Q: What surface of the target does the binder cover?

A: The target is a PIN domain-containing protein from Sphingomonadales. The binder, a 64-residue minibinder, covers a largely hydrophobic patch formed by several helices and nearby loops, with charged side chains around the rim. The structures and binding effects here are computed, and however believable, none has been measured.

Q: The target sequence is: MKLLLDTHVVLWWLRDDPRLGPRSRAMIAGGNNEILVSIATPWEVAIKYRIGKLDESSMAVLDAIGSAGMSVIDIRRPHLEALEKLPKGHGDPFDHFILAQAGAEAATLMTGDRQMAAYGIPCIGIS

The starting binder is: QPENPDELTPEELFAALYAYGRDWYGERFPDAFDRLLRERGQENGPPAILADRAWEAMAILASQ

Predicted starting complex, target first:
């Protein structure tokens, strides 16, 4: 299946953080799924790194994404069309943008945030 | 013109990011965006630079 990871999942995977459970790790590492990461993730990382809220640089995160066999997806016109139809909710605009991309790409979103599952986009948790 | 019709020009990308940031943060977004441009002398920058500043403004506001 096509799996789009939200930013927290990407960071937890790269750090070996136990909040990302063994089933989710197996789905990412197992070679049976296409693993996608939004371009919004390295942008969020780059800014948070510059302001001291994150220890990883965007370059280090991009290198690790590439080494893990994950693909970064750019912003495309269908993604903006999906974003315009997405109702506003709680959270930040990066999470909303990633959710719109998942819908447009017919991808399943891997996230720990239950509110993202309420938008009718296929989601899986972090167990 | 882009080779793939789904690809965005830099102008289209900037317009979309600016509109999204303003929708999300109201007038806080133009204020943050304009401050970044002034600090960097980029008020007349090309659309690709303006798109980068729009991403940056959204991330700064999201971190507050």
């Amino acid at each position: 299946m096509k799996l789009l990871l939200d930013t927290h999942v990407v960071l937890w995977w790269l750090r070996d953080d136990p909040r990302l459970g063994p089933r989710s790790r197996a789905m990412i590492a197992g070679g049976n799924n296409e693993i996608l990461v939004s371009i919004a993730t390295p942008w969020e990382v780059a800014i948070k790194y510059r302001i001291g809220k994150l220890d990883e640089s965007s370059m280090a995160v991009l290198d690790a994404i590439g080494s893990a066999g994950m693909s970064v997806i750019d912003i495309r016109r269908p993604h903006l069309e999906a974003l315009e139809k997405l109702p506003k909710g709680h959270g930040d605009p990066f999470d909303h943008f990633i959710l719109a991309q998942a819908g447009a790409e017919a991808a399943t979103l891997m996230t720990g945030d239950r509110q993202m599952a309420a938008y009718g986009i296929p989601c899986i948790g972090i167990s | 013109q882009p080779e793939n019709p789904d690809e965005l020009t830099p102008e289209e990308l900037f317009a979309a990011l600016y509109a999204y940031g303003r929708d999300w943060y109201g007038e806080r977004f133009p204020d943050a965006f304009d401050r970044l441009l002034r600090e960097r002398g980029q008020e007349n920058g090309p659309p690709a630079i303006l798109a980068d500043r729009a991403w940056e403004a959204m991330a700064i506001l999201a971190s507050q």

How do they meet?

A: The binder's opening loop runs along target residues I75 to P78. Its first helix lies over target L80, L83 and P93, and its third over target W43, I47 and F94.

Q: The first step combines D23E, W24F and A62S. Binder D23 hydrogen-bonds through backbone to target K88, W24 rests on target D92, P93 and H96, and A62 grazes target D92 and F94. What happens?

A: The predicted effect is positive, and this becomes the current lead. E23 has no lasting contact, F24 keeps the tryptophan's partners, and S62 hydrogen-bonds to target K48. That bond may help, but the credit cannot be divided among the changes.

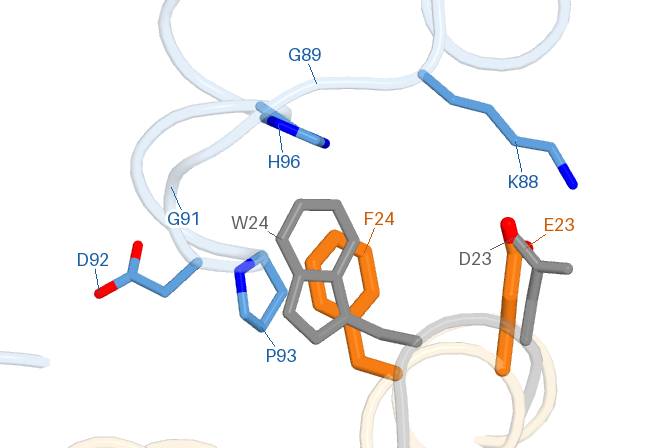
W24F and D23E near target K88, D92, P93 and H96, with old side chains gray, new ones orange and target residues blue. Throughout, dashed lines are the polar contacts of just the one model drawn; some don't hold up in repeat predictions, and the text doesn't count them.

Q: What about P46S, in a binder loop where the proline makes no regular contact with the target?

A: It comes out ahead in the prediction and is carried forward. The serine also stays clear of the target, so contacts do not explain the gain. A less constrained loop might let the helices settle better.

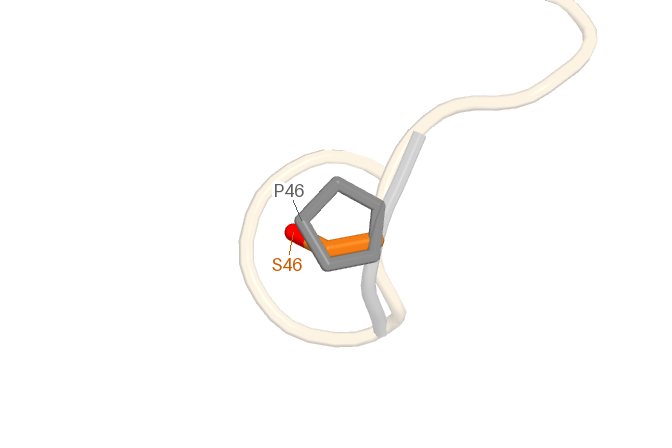
P46S, with no target residue near enough to draw.

Q: Next come E7K, L17M and S62T. Binder E7 makes a backbone hydrogen bond to target R77, L17 touches target F97, and S62 bonds to target K48 while lying against D92 and F94. How do they fare?

A: Together they are predicted to be very damaging. K7 and M17 keep the old contacts, but T62 retains only target D92, and binder M58 leaves target F94 and F97. Threonine's extra methyl may disturb the end of the third helix, though the other changes could be responsible.

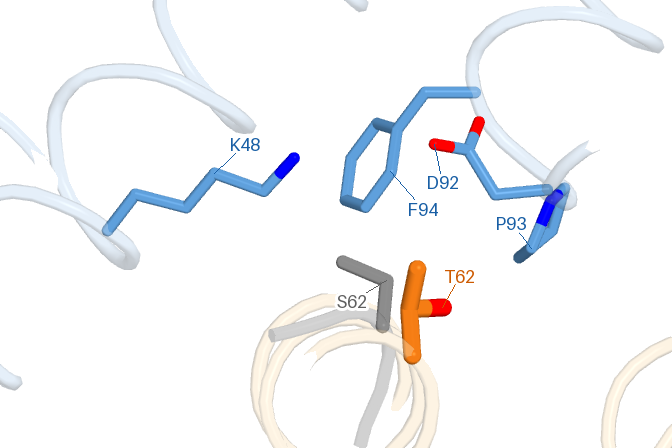
S62T beside target K48, D92, P93 and F94.

Q: Binder E56 lies against target I47 and forms a salt bridge with target R50. What does E56W do?

A: It falls far behind in the prediction. The tryptophan rests on target I47 and R50, while binder S62 gains target P93 and binder M58 loses target F97. A neutral ring probably cannot replace the charge pairing at this arginine.

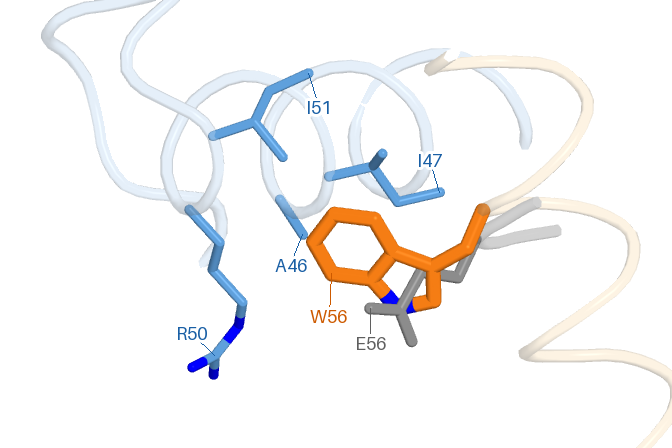
E56W beside target I47, R50 and I51.

Q: In the opening loop, binder D6 forms a salt bridge with target R76, pairs its backbone with R77 and touches P78. And with D6L?

A: The predicted effect is strongly negative, and the binder has no reliable placement. Leucine could still make the backbone bond, but it cannot pair with an arginine, so this basic edge likely favors the acidic side chain.

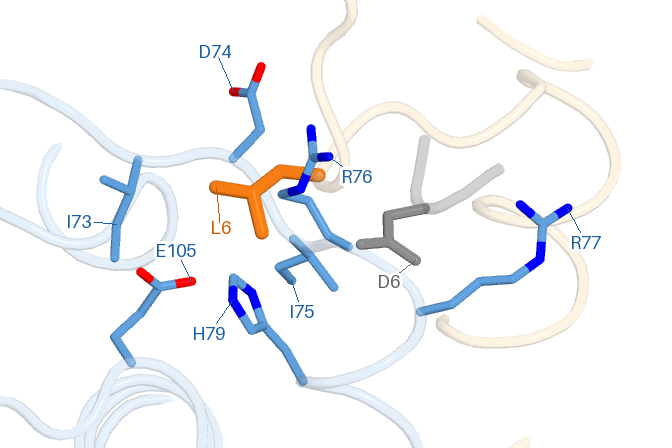
D6L, overlaid on the earlier design's pose, near target I75, R76 and R77.

Q: Take E23V, W55I and S62N together. Binder E23 brushes target K88, W55 spreads across target I39, A40, W43, I75, F94 and F97, and S62 has its bond to target K48. What is the result?

A: This variant comes out well behind in the prediction, with no convincing docked arrangement. Isoleucine would cover much less of that hydrophobic patch than tryptophan, which makes W55I a natural suspect, but this step does not isolate it.

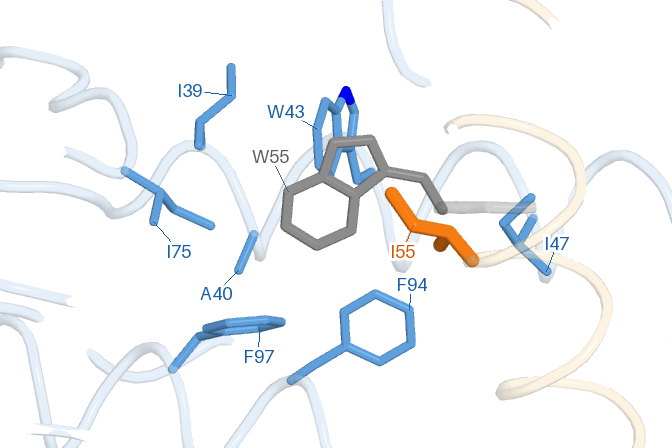
W55I among target I39, A40, W43, I75, F94 and F97.

Q: Binder A59 sits against target I47 and F94. How does A59M turn out?

A: It is predicted to be highly damaging, and the binder's position becomes uncertain. Methionine suits hydrophobic neighbors chemically, but there may be room for little more than a methyl group where the helix approaches the target.

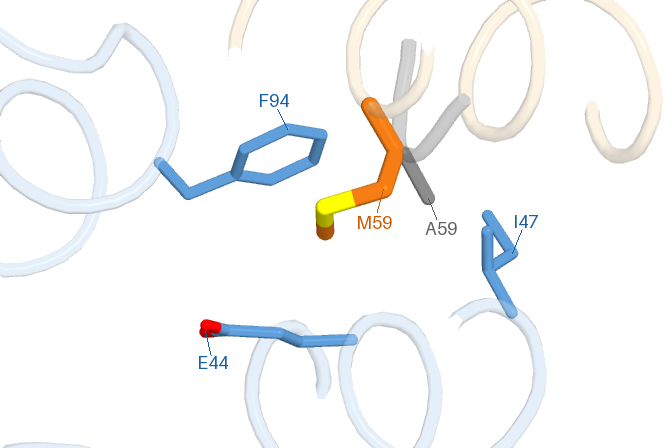
A59M near target E44, I47 and F94.

Q: What about L17F, where the binder's leucine touches target F97?

A: The prediction puts it far behind and offers no trustworthy complex. Aromatic rings can pack well together, but this site may need leucine's particular shape. That would also fit the earlier step containing methionine here.

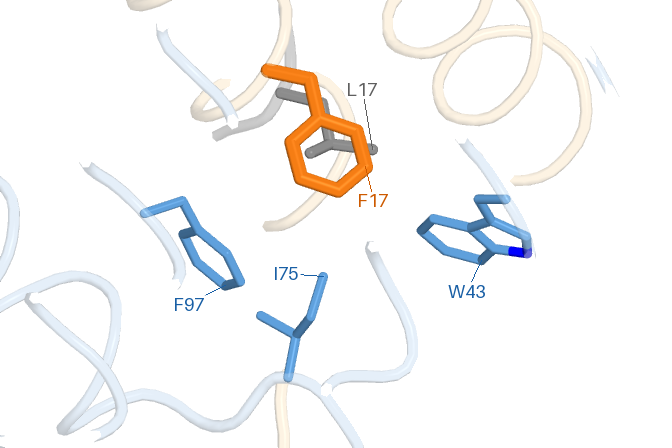
L17F near target W43, I75 and F97.

Q: E56Y replaces the binder glutamate that touches target I47 and pairs with R50. What follows?

A: A large negative effect is predicted, with no dependable binding geometry. Tyrosine can hydrogen-bond, but like tryptophan it has no negative charge to offer the arginine.

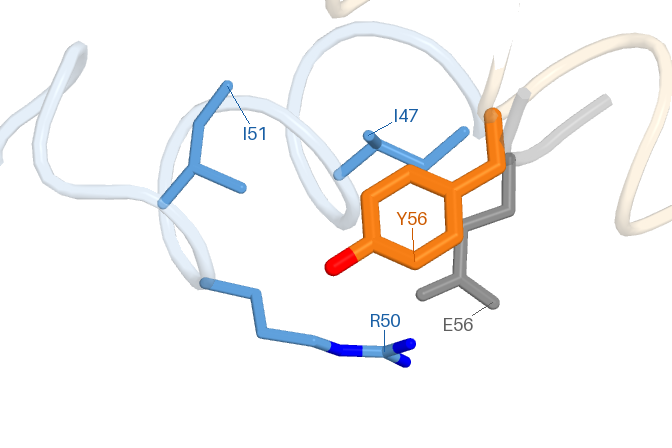
E56Y beside target I47, R50 and I51.

Q: In the current lead, binder F24 lies on target D92 and P93. What does F24L do?

A: It comes out far behind in the prediction. L24 keeps only target P93, while binder Y25 loses that proline and binder M58 loses target F94. A flat ring probably covers this loop better than a branched side chain, and may support the neighboring contacts too.

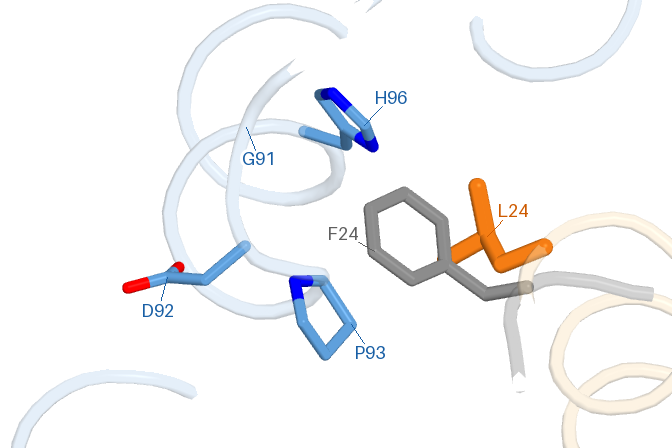
F24L against target G91, D92, P93 and H96.

Q: A59G removes the binder methyl group that meets target I47 and F94. How does that go?

A: The predicted effect is sharply negative, and no clear docking emerges. Glycine gives up the hydrophobic contact and tends to weaken helices. Taken with the methionine result, this suggests a close fit around alanine.

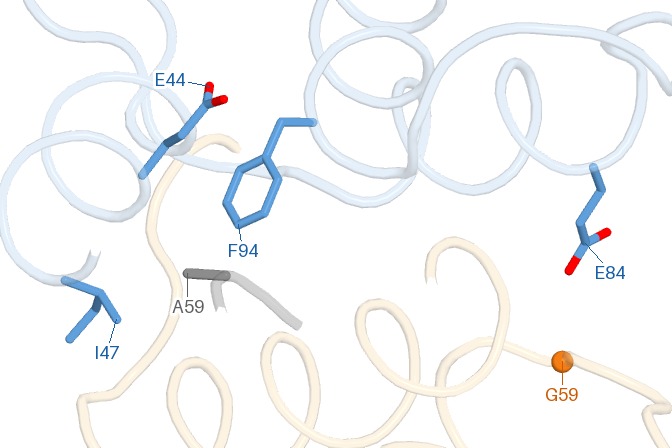
A59G, superimposed on the earlier design's pose, near target E44, I47 and F94.

Q: Now A16V, E56R and M58L. Binder A16 touches target L80, E56 meets target I47 and R50, and M58 rests on target P93, F94 and F97. What is their effect?

A: The combination is predicted to be severely damaging. V16 keeps target L80, L58 loses target F97, and R56 keeps target I47 without the salt bridge. A positive charge facing target R50 is a plausible cause, although the other changes may contribute.

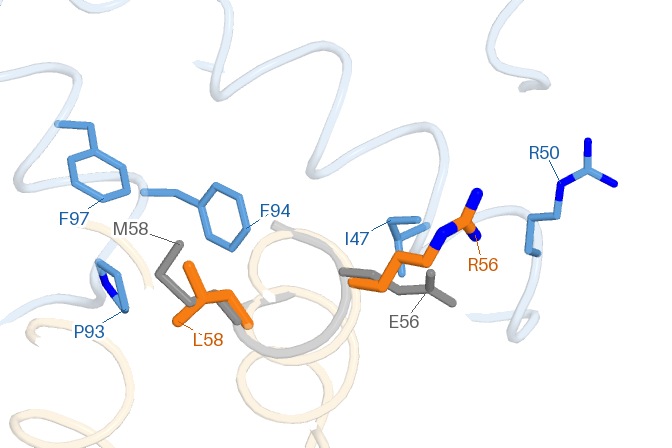
M58L and E56R near target I47, R50, P93, F94 and F97.

Q: Binder Y20 lies against target L83, P93, H96 and F97, and hydrogen-bonds to H96. What happens with Y20K?

A: It is predicted to be advantageous and becomes the current lead. K20 keeps all those partners and the hydrogen bond. Binder E23 now touches target K88, while binder W55 and M58 lose target F97. Lysine's hydrocarbon stem can pack while its tip bonds, and its flexibility may ease the fit, though the contacts alone do not clearly explain the gain.

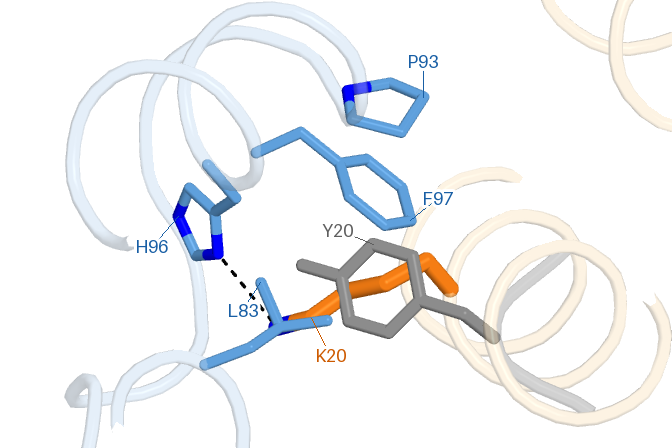
Y20K among target L83, P93, H96 and F97.

Q: Binder F24 now covers target G91, D92, P93 and H96. How does F24Y compare?

A: It lands far behind in the prediction, without a well-defined position on the target. The only addition is a hydroxyl, which may crowd the loop or be buried without a partner. Since the starting design accommodates tryptophan here, shape and polarity probably matter more than size alone.

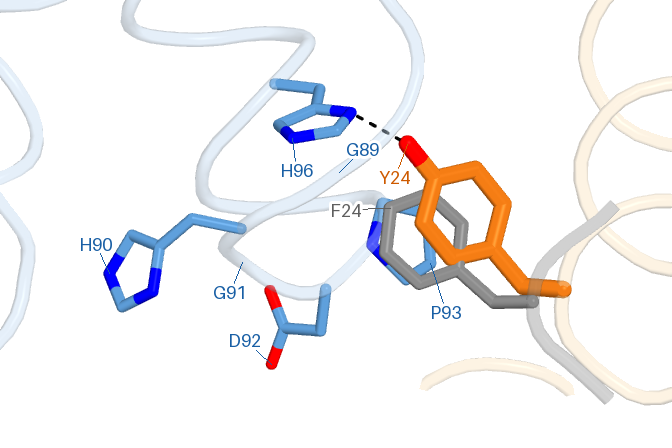
F24Y beside the target loop from G89 to P93, and H96.

Q: And E56F, in place of the binder glutamate at target I47 and R50?

A: The predicted effect is heavily negative, and how the binder would sit is unresolved. Phenylalanine might suit the isoleucine, but as with the other replacements here, the likely cost is the salt bridge.

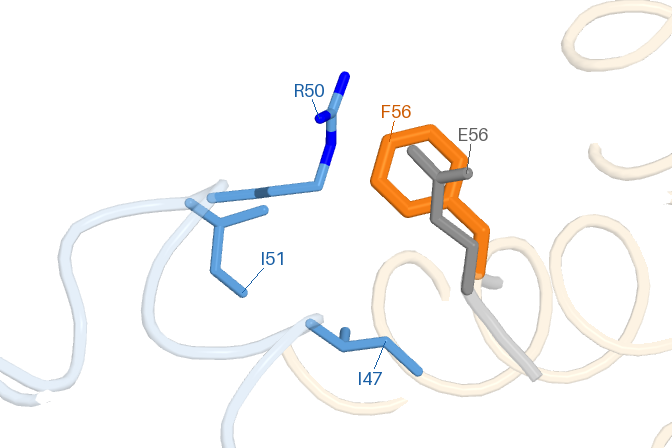
E56F beside target I47, R50 and I51.

Q: Consider E12F, F24M and A59G. Binder E12 forms a salt bridge with target R77, F24 covers target G91, D92, P93 and H96, and A59 meets target I47 and F94. Where does that leave the design?

A: Well behind in the prediction. F12 touches target R77 and L80 without the charge pairing, M24 loses target D92, and G59 only skims target I47, K48, I51 and F94. Binder P5 and E7 lose their backbone bonds to target R77, and binder K20 no longer packs against target H96, though binder W55 regains target F97. A59G is already very unfavorable alone, so the other changes cannot be judged separately.

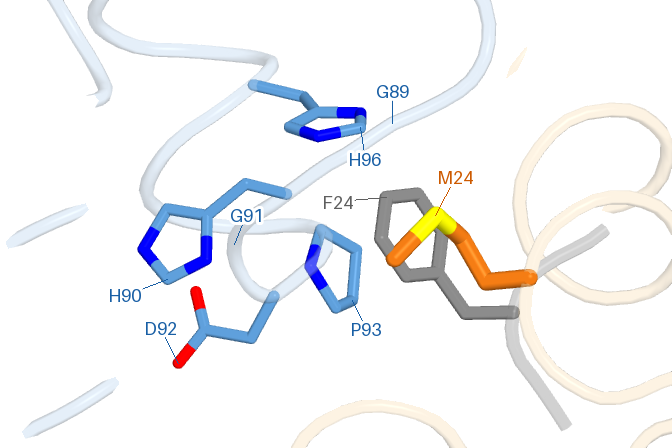
F24M near target G91, D92, P93 and H96.

Q: What does A59R do, replacing the binder alanine against target I47 and F94?

A: It is predicted to be very damaging. R59 keeps both partners and adds a salt bridge to target E44, while binder L13 and W55 pick up target I75 and F97. However, binder I60 loses target I51, S62 loses its bond to target K48, and S63 leaves target K53. The long side chain probably displaces the end of the helix, costing more than the new bridge supplies.

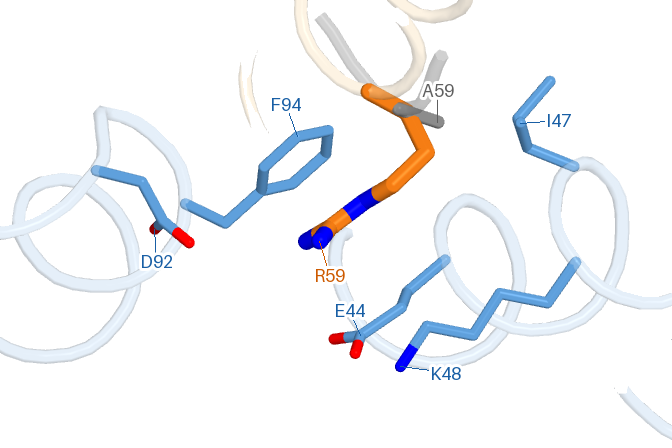
A59R among target E44, I47, K48, D92 and F94.

Q: Which design is best overall?

A: The one carrying Y20K, D23E, W24F, P46S and A62S. It comes out far ahead of the start in the prediction, with a confidently modelled interface.

Its sequence is: QPENPDELTPEELFAALYAKGREFYGERFPDAFDRLLRERGQENGSPAILADRAWEAMAILSSQ

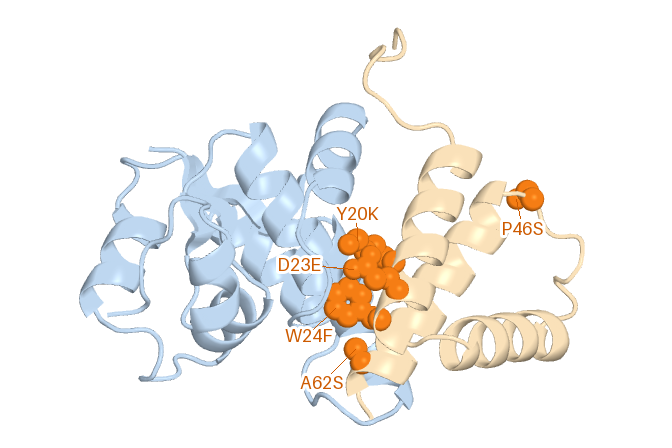
The final complex, with the target pale blue, the binder pale orange and the side chains that differ from the start as orange spheres.

Q: What does this target want from a binder?

A: The predictions favor a closely fitted hydrophobic center. Binder W55 supplies a broad ring over target A40, W43, I75 and F94, although it is never changed alone. Binder position 59 needs a small methyl against target I47 and F94, position 17 favors leucine at target F97, and position 24 favors phenylalanine over the loop around target P93. Lysine at binder position 20 both packs and hydrogen-bonds to target H96.

Around the rim, they favor acidic side chains near the target's arginines: most clearly binder E56 at R50, also D6 near R76, and more tentatively E12 at R77. The binder's opening loop also makes backbone bonds to target R77. Serine is favored at binder position 46, away from the interface, and with less certainty at 62, where it bonds to target K48.

The changes to avoid are trading those acids for hydrophobic or positive side chains, enlarging or removing the methyl at binder position 59, putting phenylalanine at 17, and swapping the ring at 24 for leucine or tyrosine. A new contact is no guarantee of a predicted gain when it comes at the expense of the surrounding fit.